# Mutating a minibinder against a PucR helix-turn-helix domain

A phenylalanine stands out at this target site, sharing its helix with charged neighbours and a pair of methionines. It belongs to a PucR C-terminal helix-turn-helix domain-containing protein from Bacillaceae, the target for a 66-residue, three-helix minibinder. Every structure and binding outcome here was computed, and none was measured in an experiment.

Target sequence: MNVVFHRFRQKGFALFEELGAYTILHHLDNKEAVEFFIKRHLEPLLNYSEGKSMDLFHTLRVFLYNNGNIKNSAEELFIHRSSLLYRLEKIESLLEIDLNDADHRFNMMMAYKLYDLYYSKTTERI

Starting binder: DNEEDREEAITFKILFLRIYFAGELIEEDPGNEELRELYARYMREFFRLLEESPAAREAFERKFGQ

Modelled complex:
């Protein structure tokens, strides 16, 4: 049991390292998988932020890219700490996630990276 | 079946992306135990799926086994 699992694990490491860029490009060319993932994780924030002064989509992106640092995130957003905390609570409610959970933060970070890659590709052709 | 196979294929692709991005973030922050634990868990889940799904194993080997 462990021998078979260990062997696959070693082969998987090498494959992931070799195919990193290829894997991303492959999944970007598979719009269904990317759209499904983005929709499940970001669409509630995009829908909420439409026409509102409180941009929860941008707020969460700044928070995650600052590794969850409240002070740095509030400074980058030009808001007070208390306003950031209020926004983060609303984000948690809308997405039904816990931003103290490392899996939830990572999953959201991945969603933003995929969104930015897809959106940047579209912008390039204008 | 087709619907279950399609959902499984999407799950497999997303898990592969999770492993890739976790690896990228670990390179940027090698001391991040949180990321290393996530990477290890996603790798275990990935190989568990390969062991449990002959279709996933064949697709993986067809695409990446050359």
């Amino acid at each position: 049991m462990n021998v078979v699992f260990h062997r696959f694990r070693q082969k998987g490491f090498a494959l992931f390292e070799e195919l990193g860029a290829y894997t991303i490009l492959h999944h970007l060319d598979n719009k269904e998988a990317v759209e499904f993932f983005i929709k499940r994780h970001l669409e509630p924030l995009l829908n909420y932020s439409e026409g509102k002064s409180m941009d929860l989509f941008h707020t969460l992106r700044v928070f995650l890219y600052n590794n969850g640092n409240i002070k740095n995130s509030a400074e980058e957003l030009f808001i007070h700490r208390s306003s950031l905390l209020y926004r983060l609570e609303k984000i948690e409610s809308l997405l039904e996630i816990d931003l103290n959970d490392a899996d939830h933060r990572f999953n959201m970070m991945m969603a933003y990276k995929l969104y930015d890659l897809y959106y940047s590709k579209t912008t390039e052709r204008i | 079946d087709n619907e279950e196979d399609r959902e499984e294929a999407i799950t497999f692709k997303i898990l592969f992306l999770r492993i890739y991005f976790a690896g990228e973030l670990i390179e940027e922050d090698p001391g991040n135990e949180e990321l290393r634990e996530l990477y290890a868990r996603y790798m275990r889940e990935f190989f568990r799926l390969l062991e449990e799904s002959p279709a996933a194993r064949e697709a993986f080997e067809r695409k990446f086994g050359q």

A script chose the mutations, all in the binder, and applied them to the best design so far, called the parent sequence. The starting binder had no reliable predicted placement on the target.

Design 1. Lys63→Arg, in helix 3, left computed binding about level. The swap preserved the positive charge, and neither version settled convincingly on the target. The parent sequence stayed as it was.

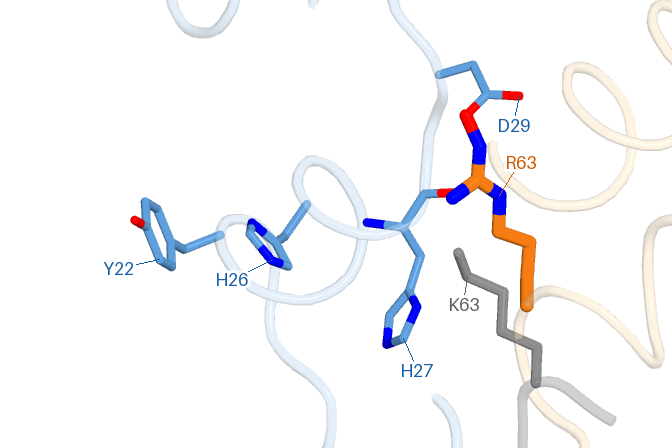
Lys63→Arg near target His27 and Asp29, with the old side chain gray, the new one orange and target residues blue. These views use one predicted model apiece and draw its polar contacts as dashes; the description keeps to bonds found in a majority of the models.

Design 2. With Arg44→Leu, Phe46→Leu and Phe47→Ile together in helix 2, computed binding went down. A charge and two aromatic rings were removed, but with no trustworthy pose before or after, contacts could not explain the drop. The set was discarded.

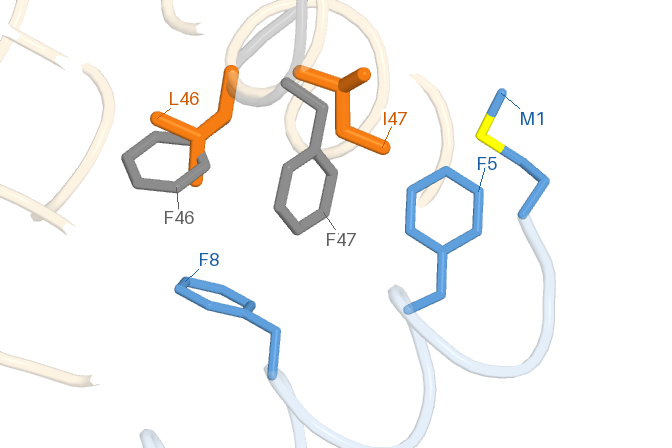
Phe46→Leu and Phe47→Ile beside target Met1, Phe5 and Phe8.

Design 3. Asp1→Ser made no real difference to computed binding. Removing a charge from the loop at the start of the chain left the placement just as uncertain, and the mutation was not kept.

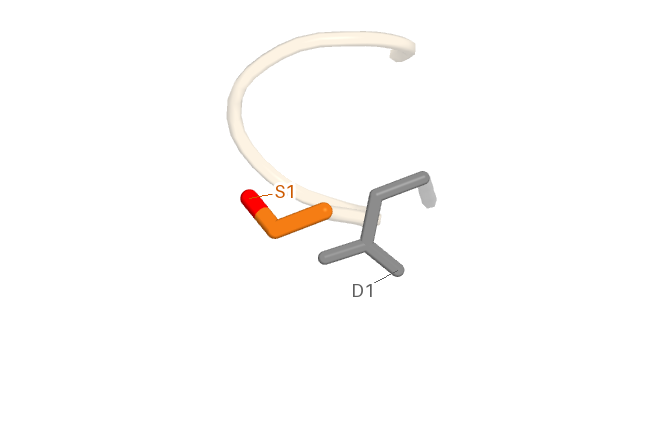
Asp1→Ser, with no target residue close enough to draw.

Design 4. Arg18→Gln, in helix 1, sent computed binding up. The binder now had a credible pose, with Gln18 resting against target Phe106 and Met110 and hydrogen bonding to Asn107. A neutral amide probably suited this partly greasy spot better than a long, charged arginine. This became the parent sequence.

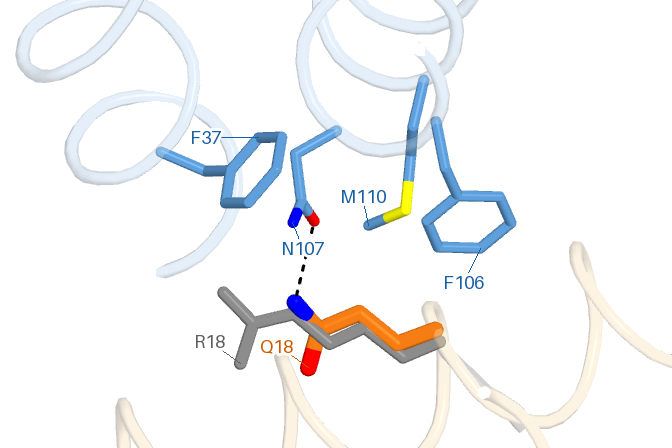
Arg18→Gln among target Phe37, Phe106, Asn107 and Met110.

Design 5. Computed binding went down sharply with Tyr20→Gln. The helix 1 tyrosine had leaned on target Ile24, and without it the model could no longer place the binder reliably. Glutamine likely offered too little nonpolar surface to replace the ring, so Tyr20 stayed.

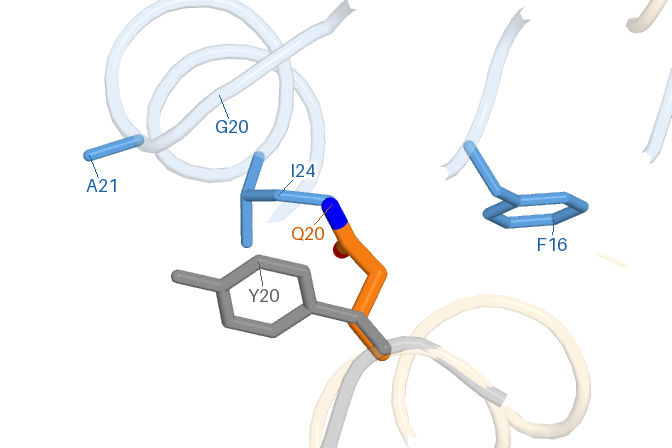
Tyr20→Gln near target Phe16, Gly20 and Ile24.

Design 6. Leu25→Thr, Met43→Phe and Phe47→Met took computed binding far down. Leu25, in helix 1, had touched target Phe106. In helix 2, Met43 had met target Phe13 and Phe16, while Phe47 covered Phe8, Arg9 and Gly12. Reshaping three hydrophobic contacts at once may have cost the binder its defined pose, though no single mutation could be blamed. None was kept.

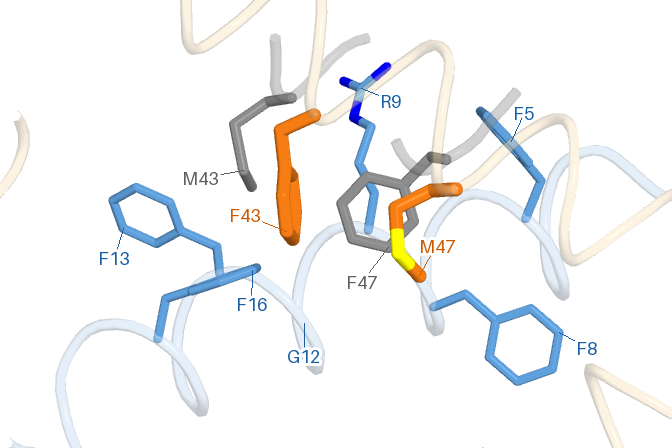
Met43→Phe and Phe47→Met facing target Phe8, Arg9, Gly12, Phe13 and Phe16.

Design 7. After Ala9→Val, computed binding went up. Neither side chain at this helix 1 position made lasting contact with the target, but binder Tyr42 gained a hydrogen bond to target Asp103. The effect was presumably indirect, perhaps a small shift in how the helices sat. Val9 joined the parent sequence.

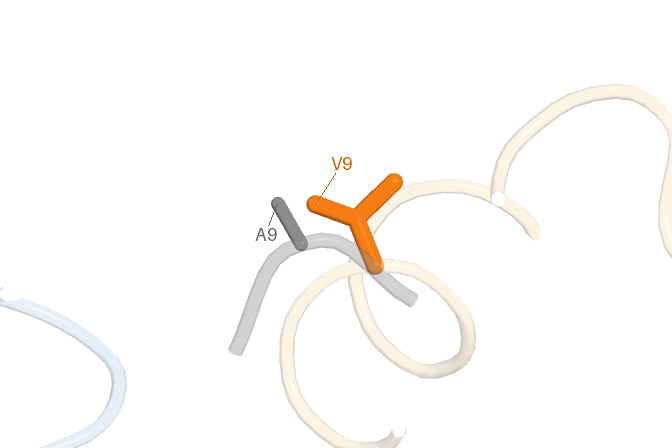
Ala9→Val, with no target residue within drawing range.

Design 8. Combining Glu24→Asp, Glu34→Leu and Arg41→Thr drove computed binding steeply down. Glu24, in helix 1, had no stable target partner. In helix 2, Glu34 had touched target Ala102 and formed a salt bridge with Arg105, and Arg41 had paired with Asp103. Removing both charge pairs might explain why the pose became uncertain, but the mutations were not separated. The set was dropped.

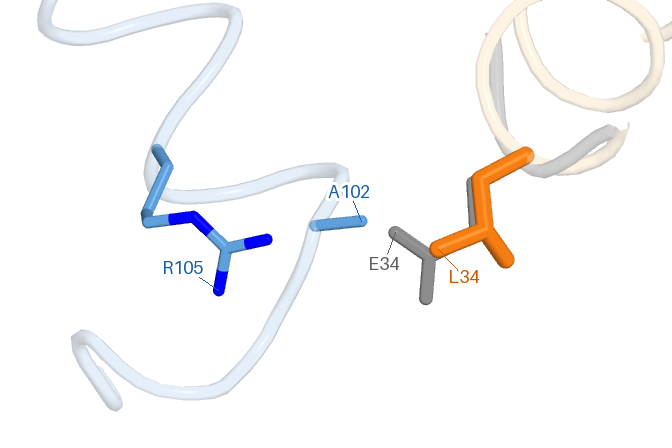
Glu34→Leu beside target Ala102 and Arg105.

Design 9. Tyr42→Val brought computed binding down a long way. From helix 2, the tyrosine had hydrogen bonded to target Asp103 and Asn107 while lying against Phe106. Valine has neither the hydroxyl nor the reach for those jobs, a likely reason that no dependable pose remained. Tyr42 was retained.

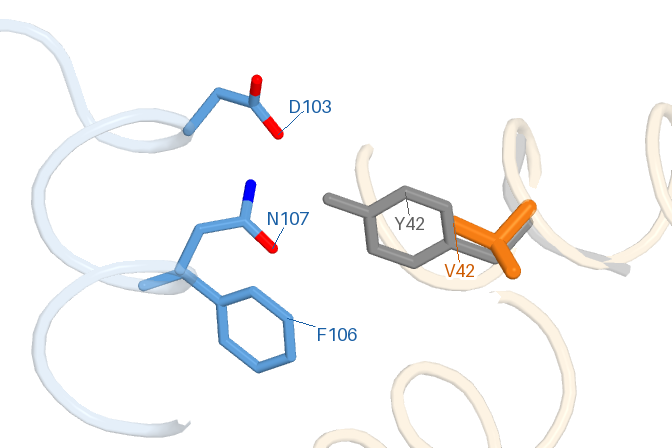
Tyr42→Val opposite target Asp103, Phe106 and Asn107.

Design 10. Computed binding went down when Ile10→Val shortened a helix 1 side chain by one carbon. Isoleucine had contacted target Glu32, Ala33 and Phe36, whereas valine only grazed Phe36. Binder Arg6 also lost its salt bridge to target Glu32, and binder Phe47 lost touch with target Phe8. The extra carbon apparently helped seat the binder, and Ile10 stayed.

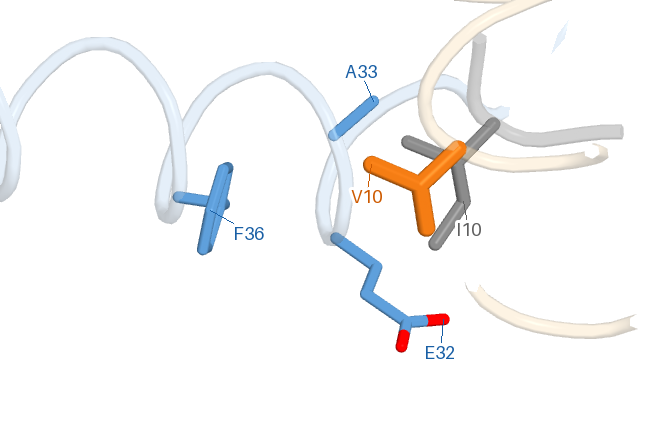
Ile10→Val next to target Glu32, Ala33 and Phe36.

Design 11. Phe21→Trp, in helix 1, pushed computed binding far down. Phenylalanine had nestled among target Phe106, Met110, Lys113 and Leu114, but the variant had no convincing placement. The larger double ring was probably too bulky for that space, and it was rejected.

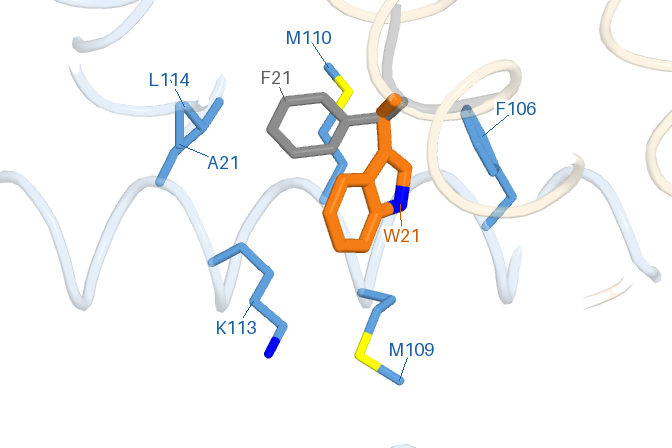
Phe21→Trp amid target Phe106, Met110, Lys113 and Leu114.

Design 12. With Tyr42→Asp, computed binding went down heavily. The pose that had held the tyrosine against target Asp103, Phe106 and Asn107 dissolved into uncertainty. Like valine, aspartate is short and has no ring, and its charge may also have repelled Asp103. The parent sequence kept its tyrosine.

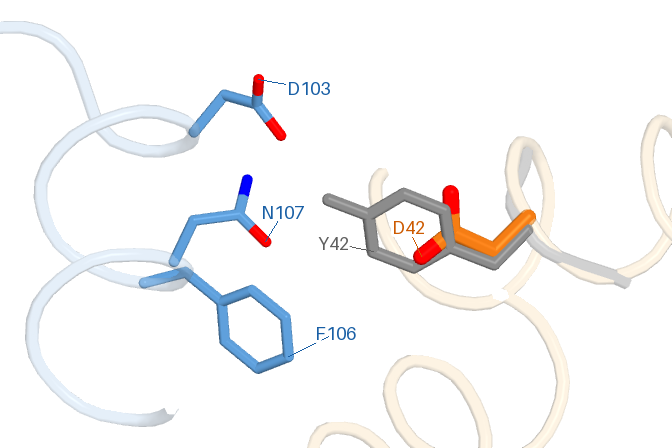
Tyr42→Asp facing target Asp103, Phe106 and Asn107.

Design 13. For Ala22→Met, in helix 1, computed binding went a long way down. Both residues touched target Phe106, but binder Leu38 lost its own contact with that ring and met target Ala102 instead. The longer methionine may have crowded a close fit. Alanine remained.

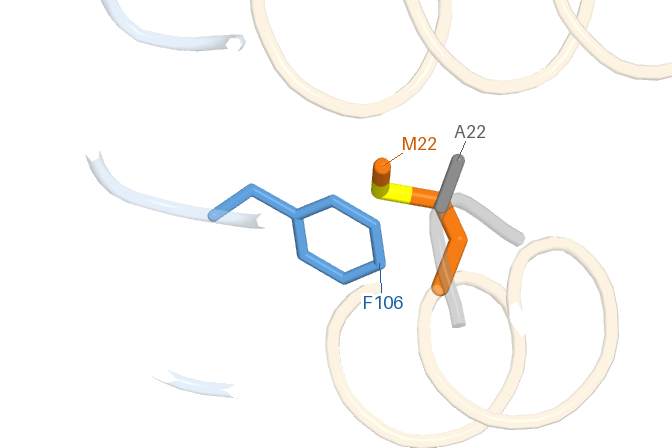
Ala22→Met against target Phe106.

Design 14. Lys13→Tyr, also in helix 1, moved computed binding up. Lysine had hydrogen bonded to the backbone of target Asp29 and touched Asn30 and Ala33, while tyrosine kept only Asn30. Elsewhere, binder Phe16 reached target His27 and binder Leu17 reached Leu28, though binder Tyr39 left target Phe13. A closer fit along this target loop may have outweighed the losses. Tyr13 was carried forward.

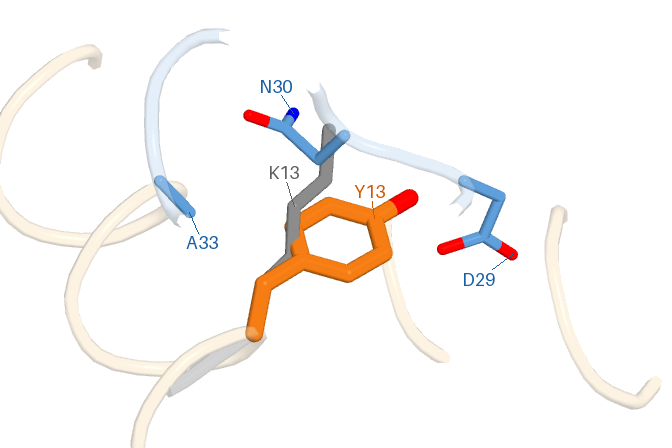
Lys13→Tyr by target Asp29, Asn30 and Ala33.

Design 15. Gln18→Val sent computed binding sharply down. Glutamine had bridged target Phe106, Met110 and Asn107, and with valine the pose became unreliable. Valine cannot make the side-chain hydrogen bond to Asn107. Taken with the original arginine, this suggested a need for a polar but uncharged residue, and Gln18 stayed.

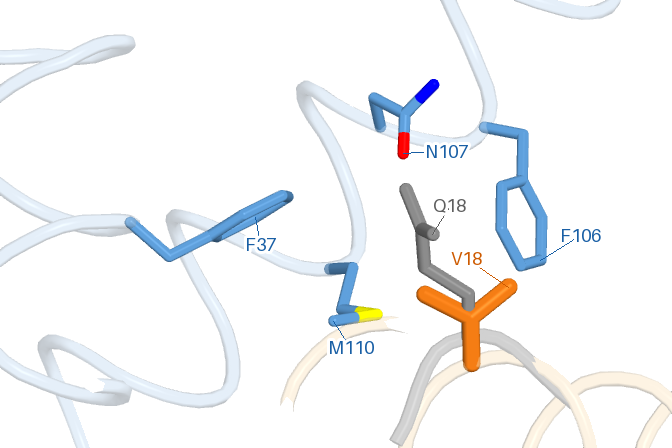
Gln18→Val near target Phe37, Phe106, Asn107 and Met110.

Design 16. Computed binding held roughly steady under Glu34→Asn. Asparagine kept the contact with target Ala102 but gave up the salt bridge to Arg105, while binder Leu50 picked up target Phe5. That bridge looked dispensable, so its loss alone probably did not account for design 8. The parent sequence was unchanged.

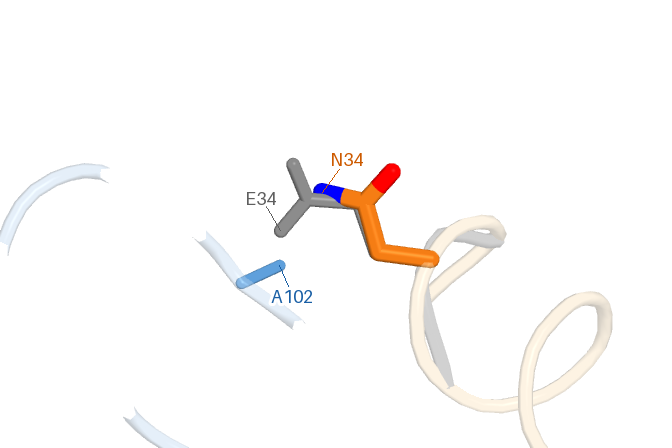
Glu34→Asn beside target Ala102.

Design 17. Phe16→Leu, Gly23→Gln and Met43→Arg together took computed binding up. In helix 1, binder position 16 switched from target His27 to the target's own Phe16, and Gln23 brushed target Phe16, Glu17 and Gly20, where glycine had had no steady partner. In helix 2, Met43 had by now lost regular contact, whereas Arg43 lay against target Phe13 and Phe16. Binder Phe46 also reached target Phe16, although binder Leu17 left Leu28 and binder Tyr20 left Ile24. Fuller coverage of target Phe16 plausibly helped, but the credit could not be divided. All three were kept.

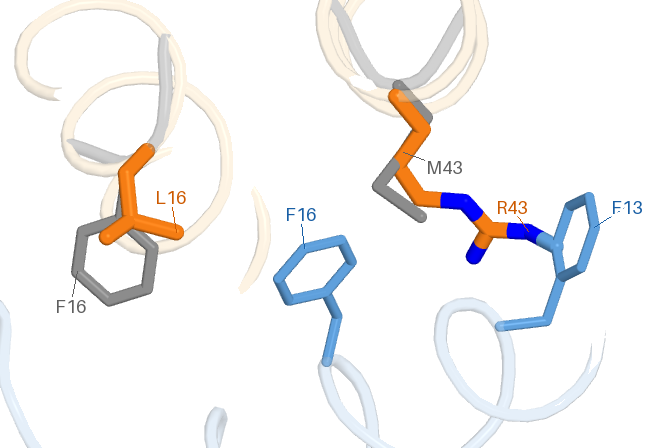
Phe16→Leu and Met43→Arg in the binder, around target Phe13 and Phe16.

Design 17 was the best overall, with a confidently modelled interface and computed binding far above the start. It carried Ala9→Val, Lys13→Tyr, Phe16→Leu, Arg18→Gln, Gly23→Gln and Met43→Arg.

Final binder: DNEEDREEVITFYILLLQIYFAQELIEEDPGNEELRELYARYRREFFRLLEESPAAREAFERKFGQ

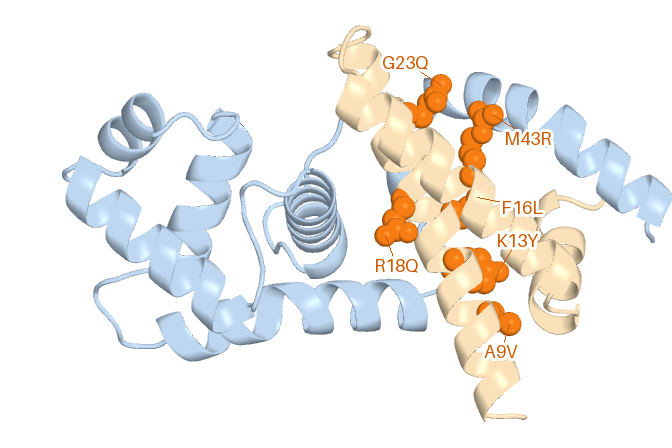
The final complex, with the target pale blue, the binder pale orange and the side chains that differ from the start as orange spheres.

So what does this target want? Around its Phe106 and Met110, the predictions favor a close fit with sizes well matched: phenylalanine at binder position 21, a small alanine at 22, and leucines at 25 and 38 completing the modelled patch. They also favor side chains that both pack and hydrogen bond, with binder Gln18 reaching target Asn107 and binder Tyr42 reaching Asp103 and Asn107.

On the other side of the interface, the predictions favor covering target Phe16, as binder Leu16, Ile19, Tyr20, Arg43, Phe46 and Phe47 did, though only Tyr20 was tested alone. Binder Ile10 and Tyr13 suited the stretch from target Asn30 to Ala33, and Val9 seemed to help indirectly. Salt bridges lined the edges, including binder Arg41 with target Asp103, but the one from binder Glu34 appeared optional.

The predictions argue against extra bulk at binder positions 21 and 22, arginine or valine at 18, a shorter side chain at 10, and giving up the rings at 20 and 42.